Side-chain replacements in a minibinder against an HI0074 family protein

The target was a bacterial nucleotidyltransferase substrate binding protein of the HI0074 family.

Target sequence: MTDIDTQFLERCIQALGRALTFLQDSEPDSIEYEMYRSACIKEFEIILEQSGKLLKKTLKPYFHSNKAADKLIFKDIFRQAALHSIISLEETERWLNYRDNRNTTAHDYGLGFAEDTLKVLPQFIMDAKSLVIAIDKQNQHD

Starting binder sequence: DDLYRLLKAVFVLERLASDMARSASEFGDEDSKELAEYYREQADFFSRQAAYVRELIREEERRRRRRR

This is the structural model for those sequences.
């Protein structure tokens, strides 16, 4: 029986949603807009890392060795999840794009990359909630 | 009002700092040391930002007490 704890991931998704709401209600020229934007971007980053970590853990039973599963990089994790019907192909394509939107070098390129990430957040929140449900469903089947 | 705006900002910053600190401890083993250091630095940064906003809140509370 697999015991994968999604509580922290769920908490981060809630934090992102709250920050996004406050961002949308604030003036773009304001100091608080900048703070909310930073919070959105950083919670998005945390959620991506947590999603990959938990999904990899969910996928470990499908591999003959934990060593093979541990070598999977983020995009391979999501492709494997699609192969096992944990997420849809449409969701998978979006998750691959979310990883491309958020890489460590985007932090170095300033506001342009931050604003691009903000545009995907409403769909990302929905996809992250769906992933939690999919992971919980797999825990039930194991 | 200004107090309400500051309260919302500090709430968001403190949650973010907490989430970053939790992430740092989850990646603190040898496999993710670089990522854990990143999250710790970010947790410290946002904790300092939250503390600054709390100073602004204390100043606004003092200002409101002086108004009659």
């Amino acid at each position: 029986m697999t015991d994968i704890d999604t509580q922290f991931l769920e908490r981060c998704i809630q934090a992102l949603g709250r920050a996004l709401t406050f961002l949308q209600d604030s003036e773009p020229d304001s100091i608080e807009y900048e703070m909310y934007r930073s919070a959105c971007i950083k919670e998005f980053e945390i959620i991506l890392e947590q999603s990959g970590k938990l999904l990899k853990k969910t996928l470990k039973p499908y591999f003959h060795s934990n060593k093979a599963a541990d070598k999977l990089i983020f995009k391979d994790i999501f492709r494997q999840a699609a192969l096992h019907s944990i997420i849809s192909l449409e969701e998978t394509e979006r998750w691959l794009n979310y990883r491309d939107n958020r890489n460590t070098t985007a932090h170095d390129y300033g506001l342009g990359f931050a604003e691009d990430t903000l545009k995907v957040l409403p769909q990302f929140i929905m996809d992250a909630k769906s992933l939690v449900i999919a992971i919980d469903k797999q825990n039930q089947h194991d | 009002d200004d107090l309400y705006r500051l309260l919302k900002a500090v709430f968001v910053l403190e949650r973010l700092a907490s989430d970053m600190a939790r992430s740092a401890s989850e990646f603190g083993d040898e496999d993710s040391k670089e990522l854990a250091e990143y999250y710790r630095e970010q947790a410290d940064f946002f904790s300092r930002q939250a503390a600054y906003v709390r100073e602004l809140i204390r100043e606004e509370e003092r200002r409101r007490r002086r108004r009659r």

All structures and binding outcomes described here were computed rather than measured.

Trial 1. The binder received R5S, R15N and S23T. R5 had formed a salt bridge with target E32, R15 had lain against target A15 near the like-charged R11, and S23 had grazed target F8 and I46. The variant was predicted to bind far more weakly, so the starting design remained the incumbent. No reliable bound structure emerged. Losing the salt bridge may have contributed, since serine is short and uncharged.

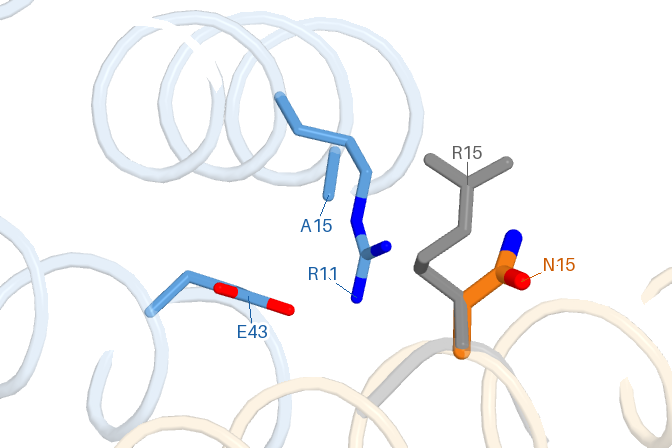
R15N overlaid on the earlier pose near target R11, A15 and E43, with the old side chain gray, the new one orange and target residues blue. Dashes in these pictures mark polar contacts in a single prediction; some don't hold up in repeat predictions, and the text doesn't count them.

Trial 2. D19N, R22H and Y38H were introduced together. Binder D19 had contacted target F8, C12 and E43 and paired with R11, while binder R22 had rested on target F8, and Y38 had hydrogen-bonded to target K42 and E45. The calculation favored this variant, which became the incumbent with all three replacements. N19 and H22 held no stable contacts, H38 only brushed target K42, and binder R15 and S18 lost their contacts. These losses do not explain the gain, although neutral asparagine may have relieved repulsion between D19 and target E43.

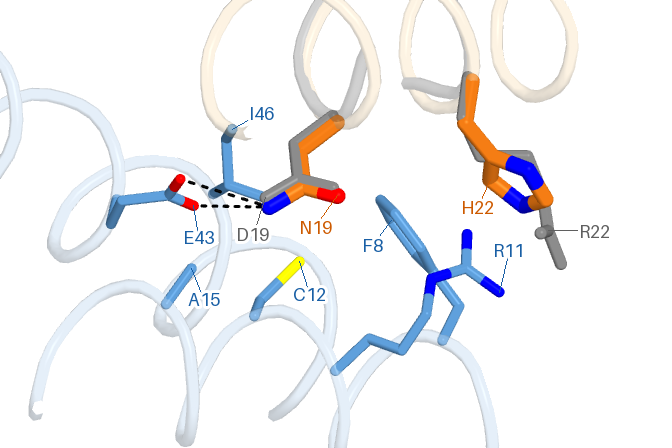
D19N and R22H with target F8, R11, C12, A15, E43 and I46.

Trial 3. The binder replacements were K8F, L16E and F27R. In the incumbent, K8 had leaned on target F22, whereas L16 and F27 had no persistent partners. This combination was expected to reduce affinity greatly. The complex could not be modelled with confidence. Position 16 had faced target E43 in the starting design, so a glutamate there may have been repelled.

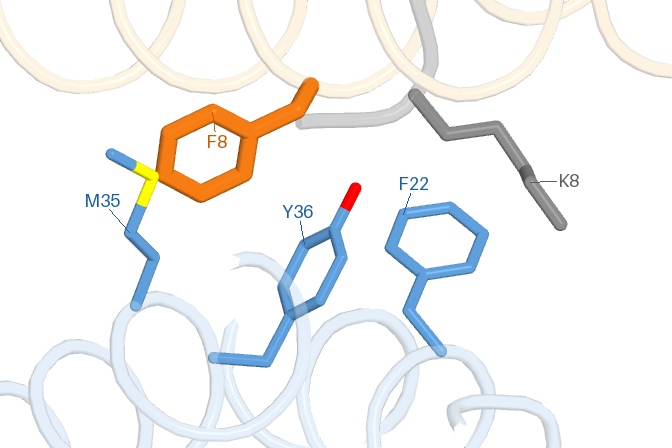
K8F with target F22, M35 and Y36.

Trial 4. R5Y, L16F and V53Y placed three aromatic rings on the binder. Of the old residues, only R5 had a stable contact, its salt bridge to target E32. The calculation strongly disfavored the variant and gave no dependable pose. Tyrosine could not supply the positive charge, and the added bulk may also have interfered.

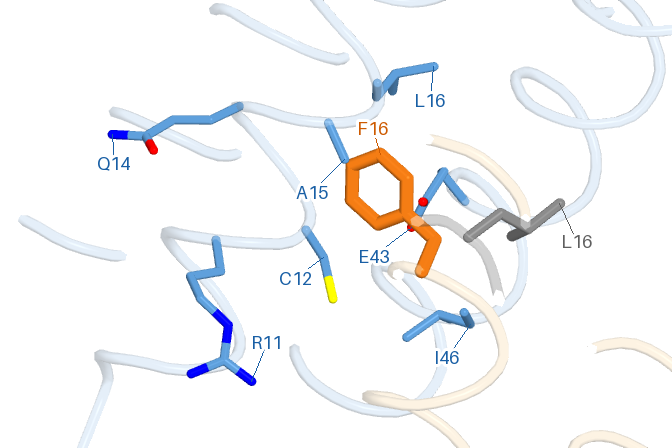
L16F overlaid on the earlier pose near target C12, A15, E43 and I46.

Trial 5. Binder K8L, A9F and F11Q came next. K8 had touched target F22, A9 had sat against target E32 and Y36, and F11 had lacked a regular partner. Much weaker binding was predicted, with the binder's placement left uncertain. An alanine in contact with the target implies a close approach of the helix, which phenylalanine might have obstructed.

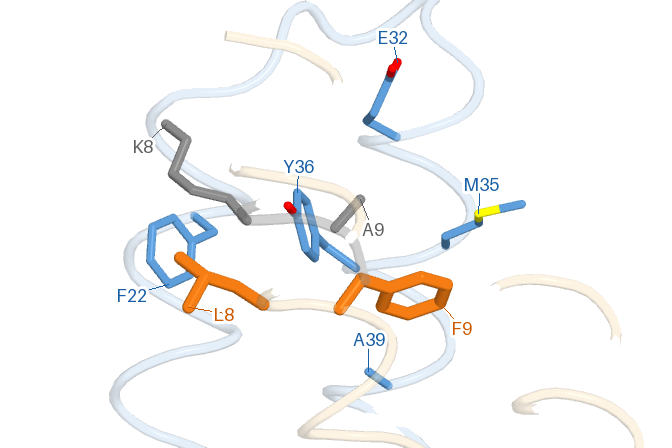
A9F and K8L with target F22, E32, M35, Y36 and A39.

Trial 6. F11Q, L16R and E26Y altered three binder residues that made no consistent target contact in the incumbent. The set was expected to hurt binding severely, and no credible complex was obtained. The incumbent's contacts did not account for this, though all three residues had belonged to the starting interface.

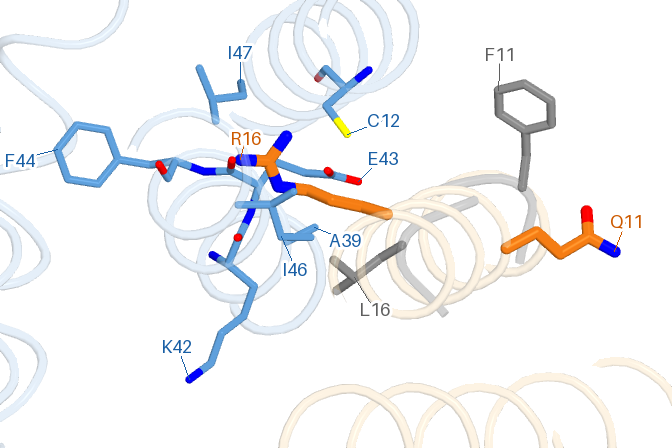
L16R and F11Q overlaid on the earlier pose near target A39, K42, E43 and I46.

Trial 7. The binder was given F11M, E26F and L35Y, again at positions without lasting target contacts. Predicted affinity fell sharply, and the binding mode was unresolved. The cause was unclear, but phenylalanine removed a charge that had paired with target K53 in the starting design.

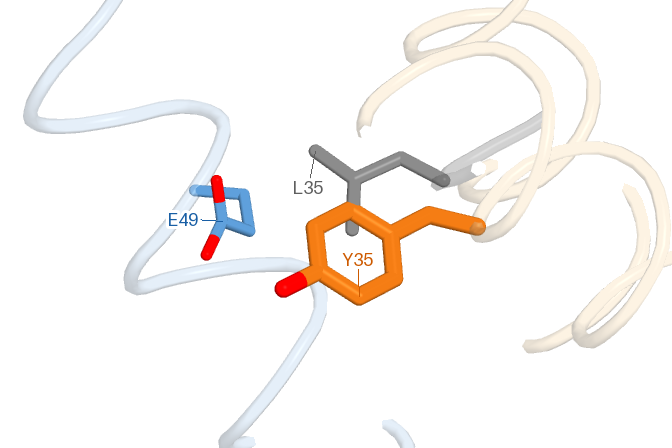
L35Y overlaid on the earlier pose beside target E49.

Trial 8. A9H, F27R and Y39L were combined. Binder A9 had contacted target E32 and Y36, Y39 had lain on target I46, and F27 had no fixed partner. The variant was heavily disfavored by the calculation and lacked a trustworthy pose. As in trial 5, a ring at position 9 may have been too large, though both other replacements removed aromatic surface that could have mattered.

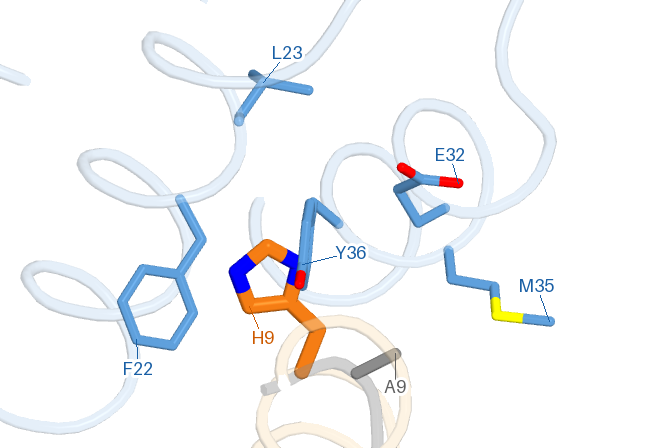
A9H overlaid on the earlier pose near target F22, E32, M35 and Y36.

Trial 9. The replacements were R5M, L13F and E26Q. Binder R5 had paired with target E32, L13 had rested against target M35, and E26 had no stable contact. This variant was predicted to bind far more weakly, with no convincing placement on the target. Methionine kept much of arginine's length without its charge, consistent with a need for the salt bridge, but the larger residue at 13 was another possible cause.

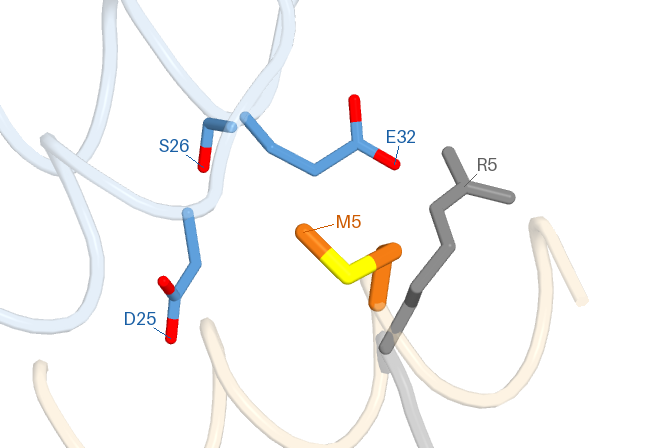
R5M with target D25, S26 and E32.

Trial 10. K8A was combined with N19D and H38Y, which restored two starting residues. Binder K8 had touched target F22, N19 had no regular contact, and H38 had skimmed target K42. The changes were expected to reduce affinity. A8 still reached target F22, D19 and Y38 recovered their original contacts, and binder E30 gained a salt bridge to target K53. Despite these additions, the return of D19 beside the acidic target E43 may have been costly, in agreement with trial 2, although neither trial isolated it.

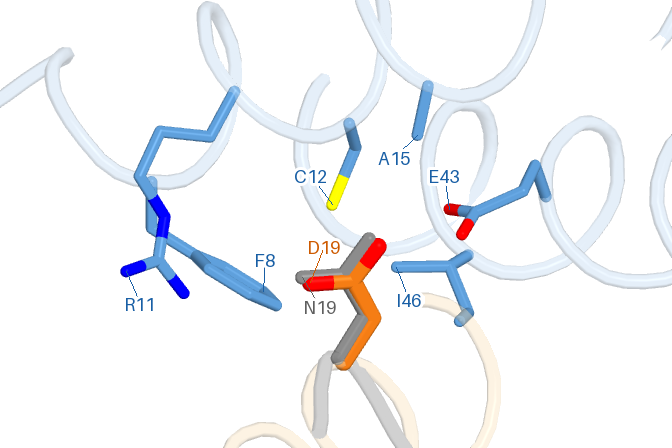
N19D with target F8, R11, C12, A15, E43 and I46.

Trial 11. The binder took K8E, L13W and F46Y. K8 had met target F22 and L13 had met target M35, while F46 had no steady partner. A large loss of affinity was predicted, and the model settled on no reliable pose. Tryptophan, like phenylalanine in trial 9, may have crowded a site suited to leucine.

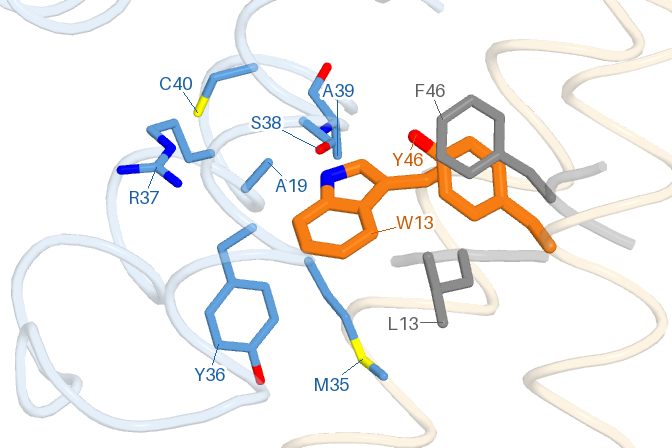
L13W and F46Y overlaid on the earlier pose near target M35, Y36, S38 and A39.

Trial 12. V12I, L16R and E26F were applied to the binder. V12 had nestled against target F22 and Y36, and the other two had no persistent contacts. The calculation disfavored this set by a wide margin, leaving the complex poorly defined. Isoleucine's extra carbon may have fitted badly against the two rings, but L16R and E26F had each appeared in an earlier strongly disfavored variant.

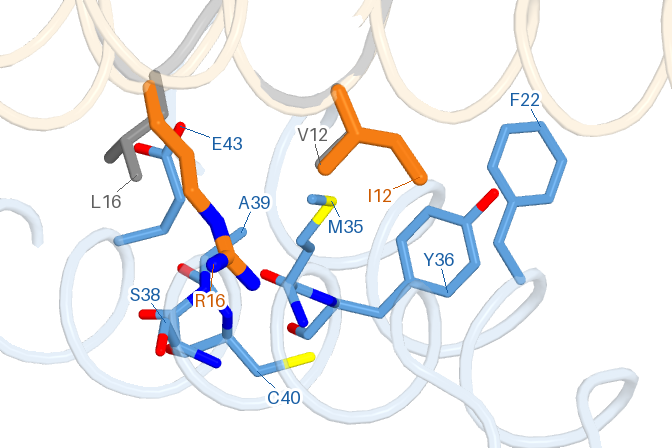
L16R and V12I overlaid on the earlier pose near target F22, Y36, A39 and E43.

Trial 13. S23T, E26K and Y39Q followed. Binder S23 had grazed target F8, E26 had no firm partner, and Y39 had covered target I46. Binding was predicted to be much weaker. In a shifted pose, T23 pressed on target F8, K26 barely reached target K53, and Q39 held no stable contact. Losing the ring over I46 and bringing two lysines together were both plausible penalties.

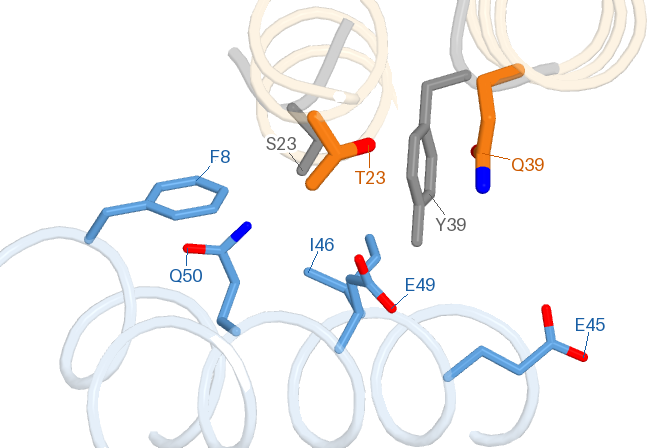
S23T and Y39Q with target F8, E45, I46, E49 and Q50.

Trial 14. The binder replacements were H22Y, L35F and H38K. Only H38 had maintained any contact, a light one with target K42. Predicted affinity was essentially unchanged, and the incumbent was retained. Y22 reached target F8 and binder Q42 settled against target K42, while F35 and K38 found no lasting partners. These positions appeared tolerant, unless opposing effects had cancelled.

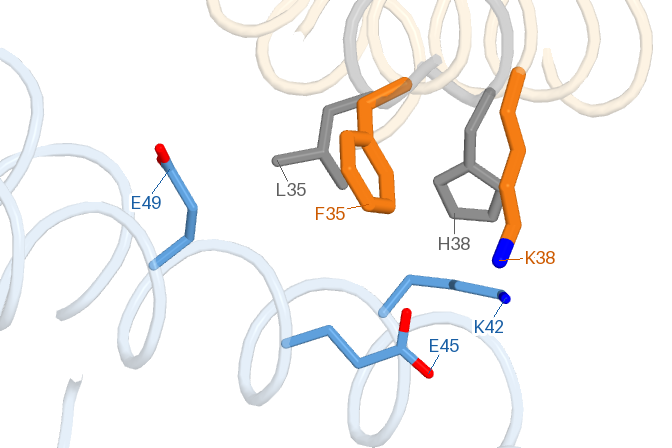
L35F and H38K with target K42, E45 and E49.

Trial 15. K8A, A9V and H22Y were made together. Binder K8 had contacted target F22, A9 had contacted target E32 and Y36, and H22 had no consistent partner. The variant was expected to hurt binding. The pose shifted, with A8 on target F22 and Y36, V9 on target M35 and Y36, and Y22 on target F8 and I46 and hydrogen-bonded to Q50. Binder Y4 and F11 gained contacts, but V12 left target F22 and Y39 left target I46. The larger valine at 9 may have displaced the helix, though K8A was also shared with the disfavored trial 10.

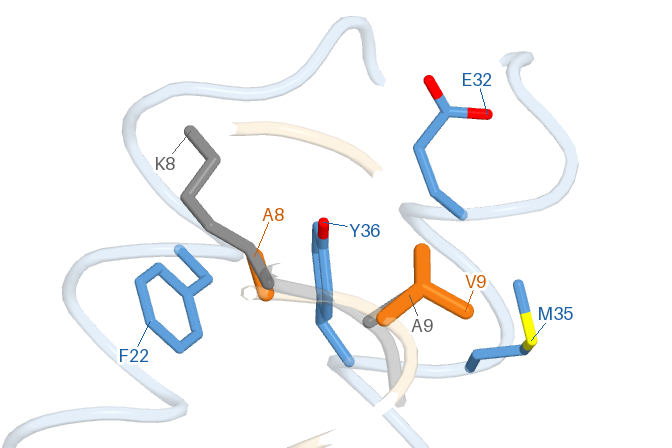
A9V and K8A with target F22, E32, M35 and Y36.

Trial 16. The binder received N19E, S23G and Q42D. N19 had no stable contact, while S23 and Q42 had lightly touched target F8 and K42, respectively. A steep drop in affinity was predicted. The binder moved, pairing E19 with target R18 and E26 with target R11, and bringing Y39 onto target F8 and F45 onto target S38. G23 only grazed target F8, and D42 lay near target E43. Repulsion between these two acids, or glycine's weakening of the helix, may have outweighed the new salt bridges.

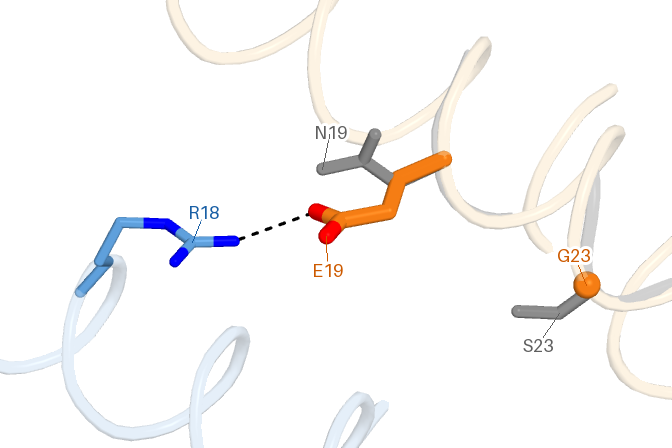
N19E near target R18, with the old binder overlaid on the new pose.

Trial 17. R15E, S23A and Q49K were introduced. Binder R15 and Q49 had lacked steady contacts, and S23 had brushed target F8. The set was expected to enhance affinity, and all three replacements were carried forward. E15 lay on target A15 and formed a salt bridge with R18, A23 sat against target F8, and K49 paired with target E34. Binder A9, E26 and F27 gained contacts with target M35, K53 and E49, respectively. Complementary charges and a small, helix-favoring alanine probably helped, although their shares could not be separated.

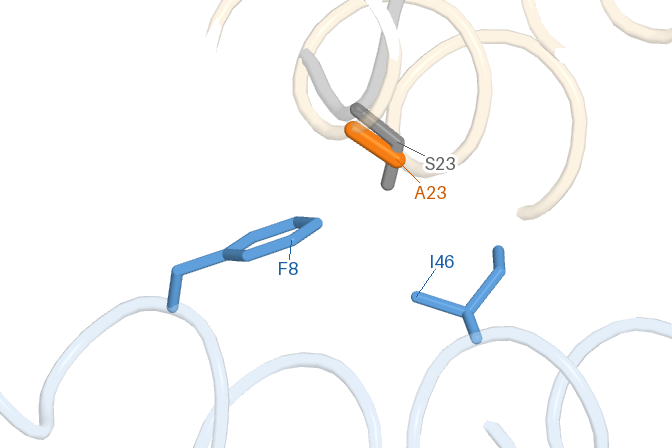
S23A with target F8 and I46.

The best design was that of trial 17, carrying R15E, D19N, R22H, S23A, Y38H and Q49K. It was predicted to bind far more tightly than the starting design, through a confidently modelled interface.

Final binder sequence: DDLYRLLKAVFVLEELASNMAHAASEFGDEDSKELAEHYREQADFFSRKAAYVRELIREEERRRRRRR

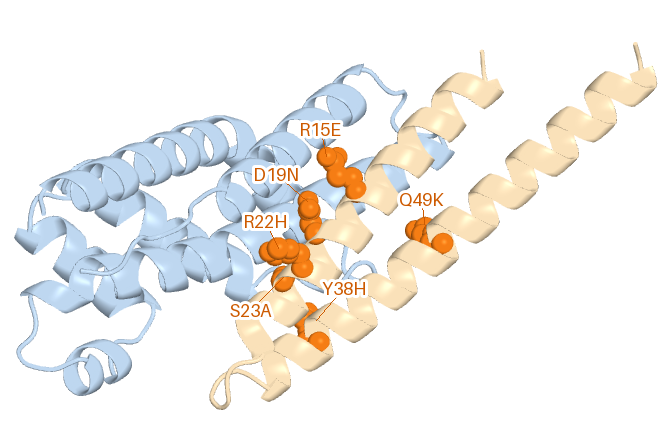
The final complex, with the target pale blue, the binder pale orange and side chains that differ from the start shown as orange spheres.

Because replacements were always grouped, the preferences at single positions remain inferences. The predictions favored compact nonpolar binder residues on the target's F22, M35 and Y36 patch, namely A9, V12 and L13, with A23 against target F8. Binder L16 and M20 covered the region around target K42, and the aromatic F27, Y39 and F46 lay on target E49, I46 and S38, respectively. Favored charges were complementary: binder R5 with target E32, E15 with R18, E26 with K53, and K49 with E34. At binder position 19, the calculation preferred variants with neutral asparagine, which in the final model hydrogen-bonded to both target R11 and E43.

The predictions argued against enlarging binder positions 9, 12 and 13, removing the charge at 5 or the ring at 39, and placing acids near target E43. Every variant that replaced binder K8, L16 or E26 was also disfavored, whereas positions 22 and 38 appeared more permissive.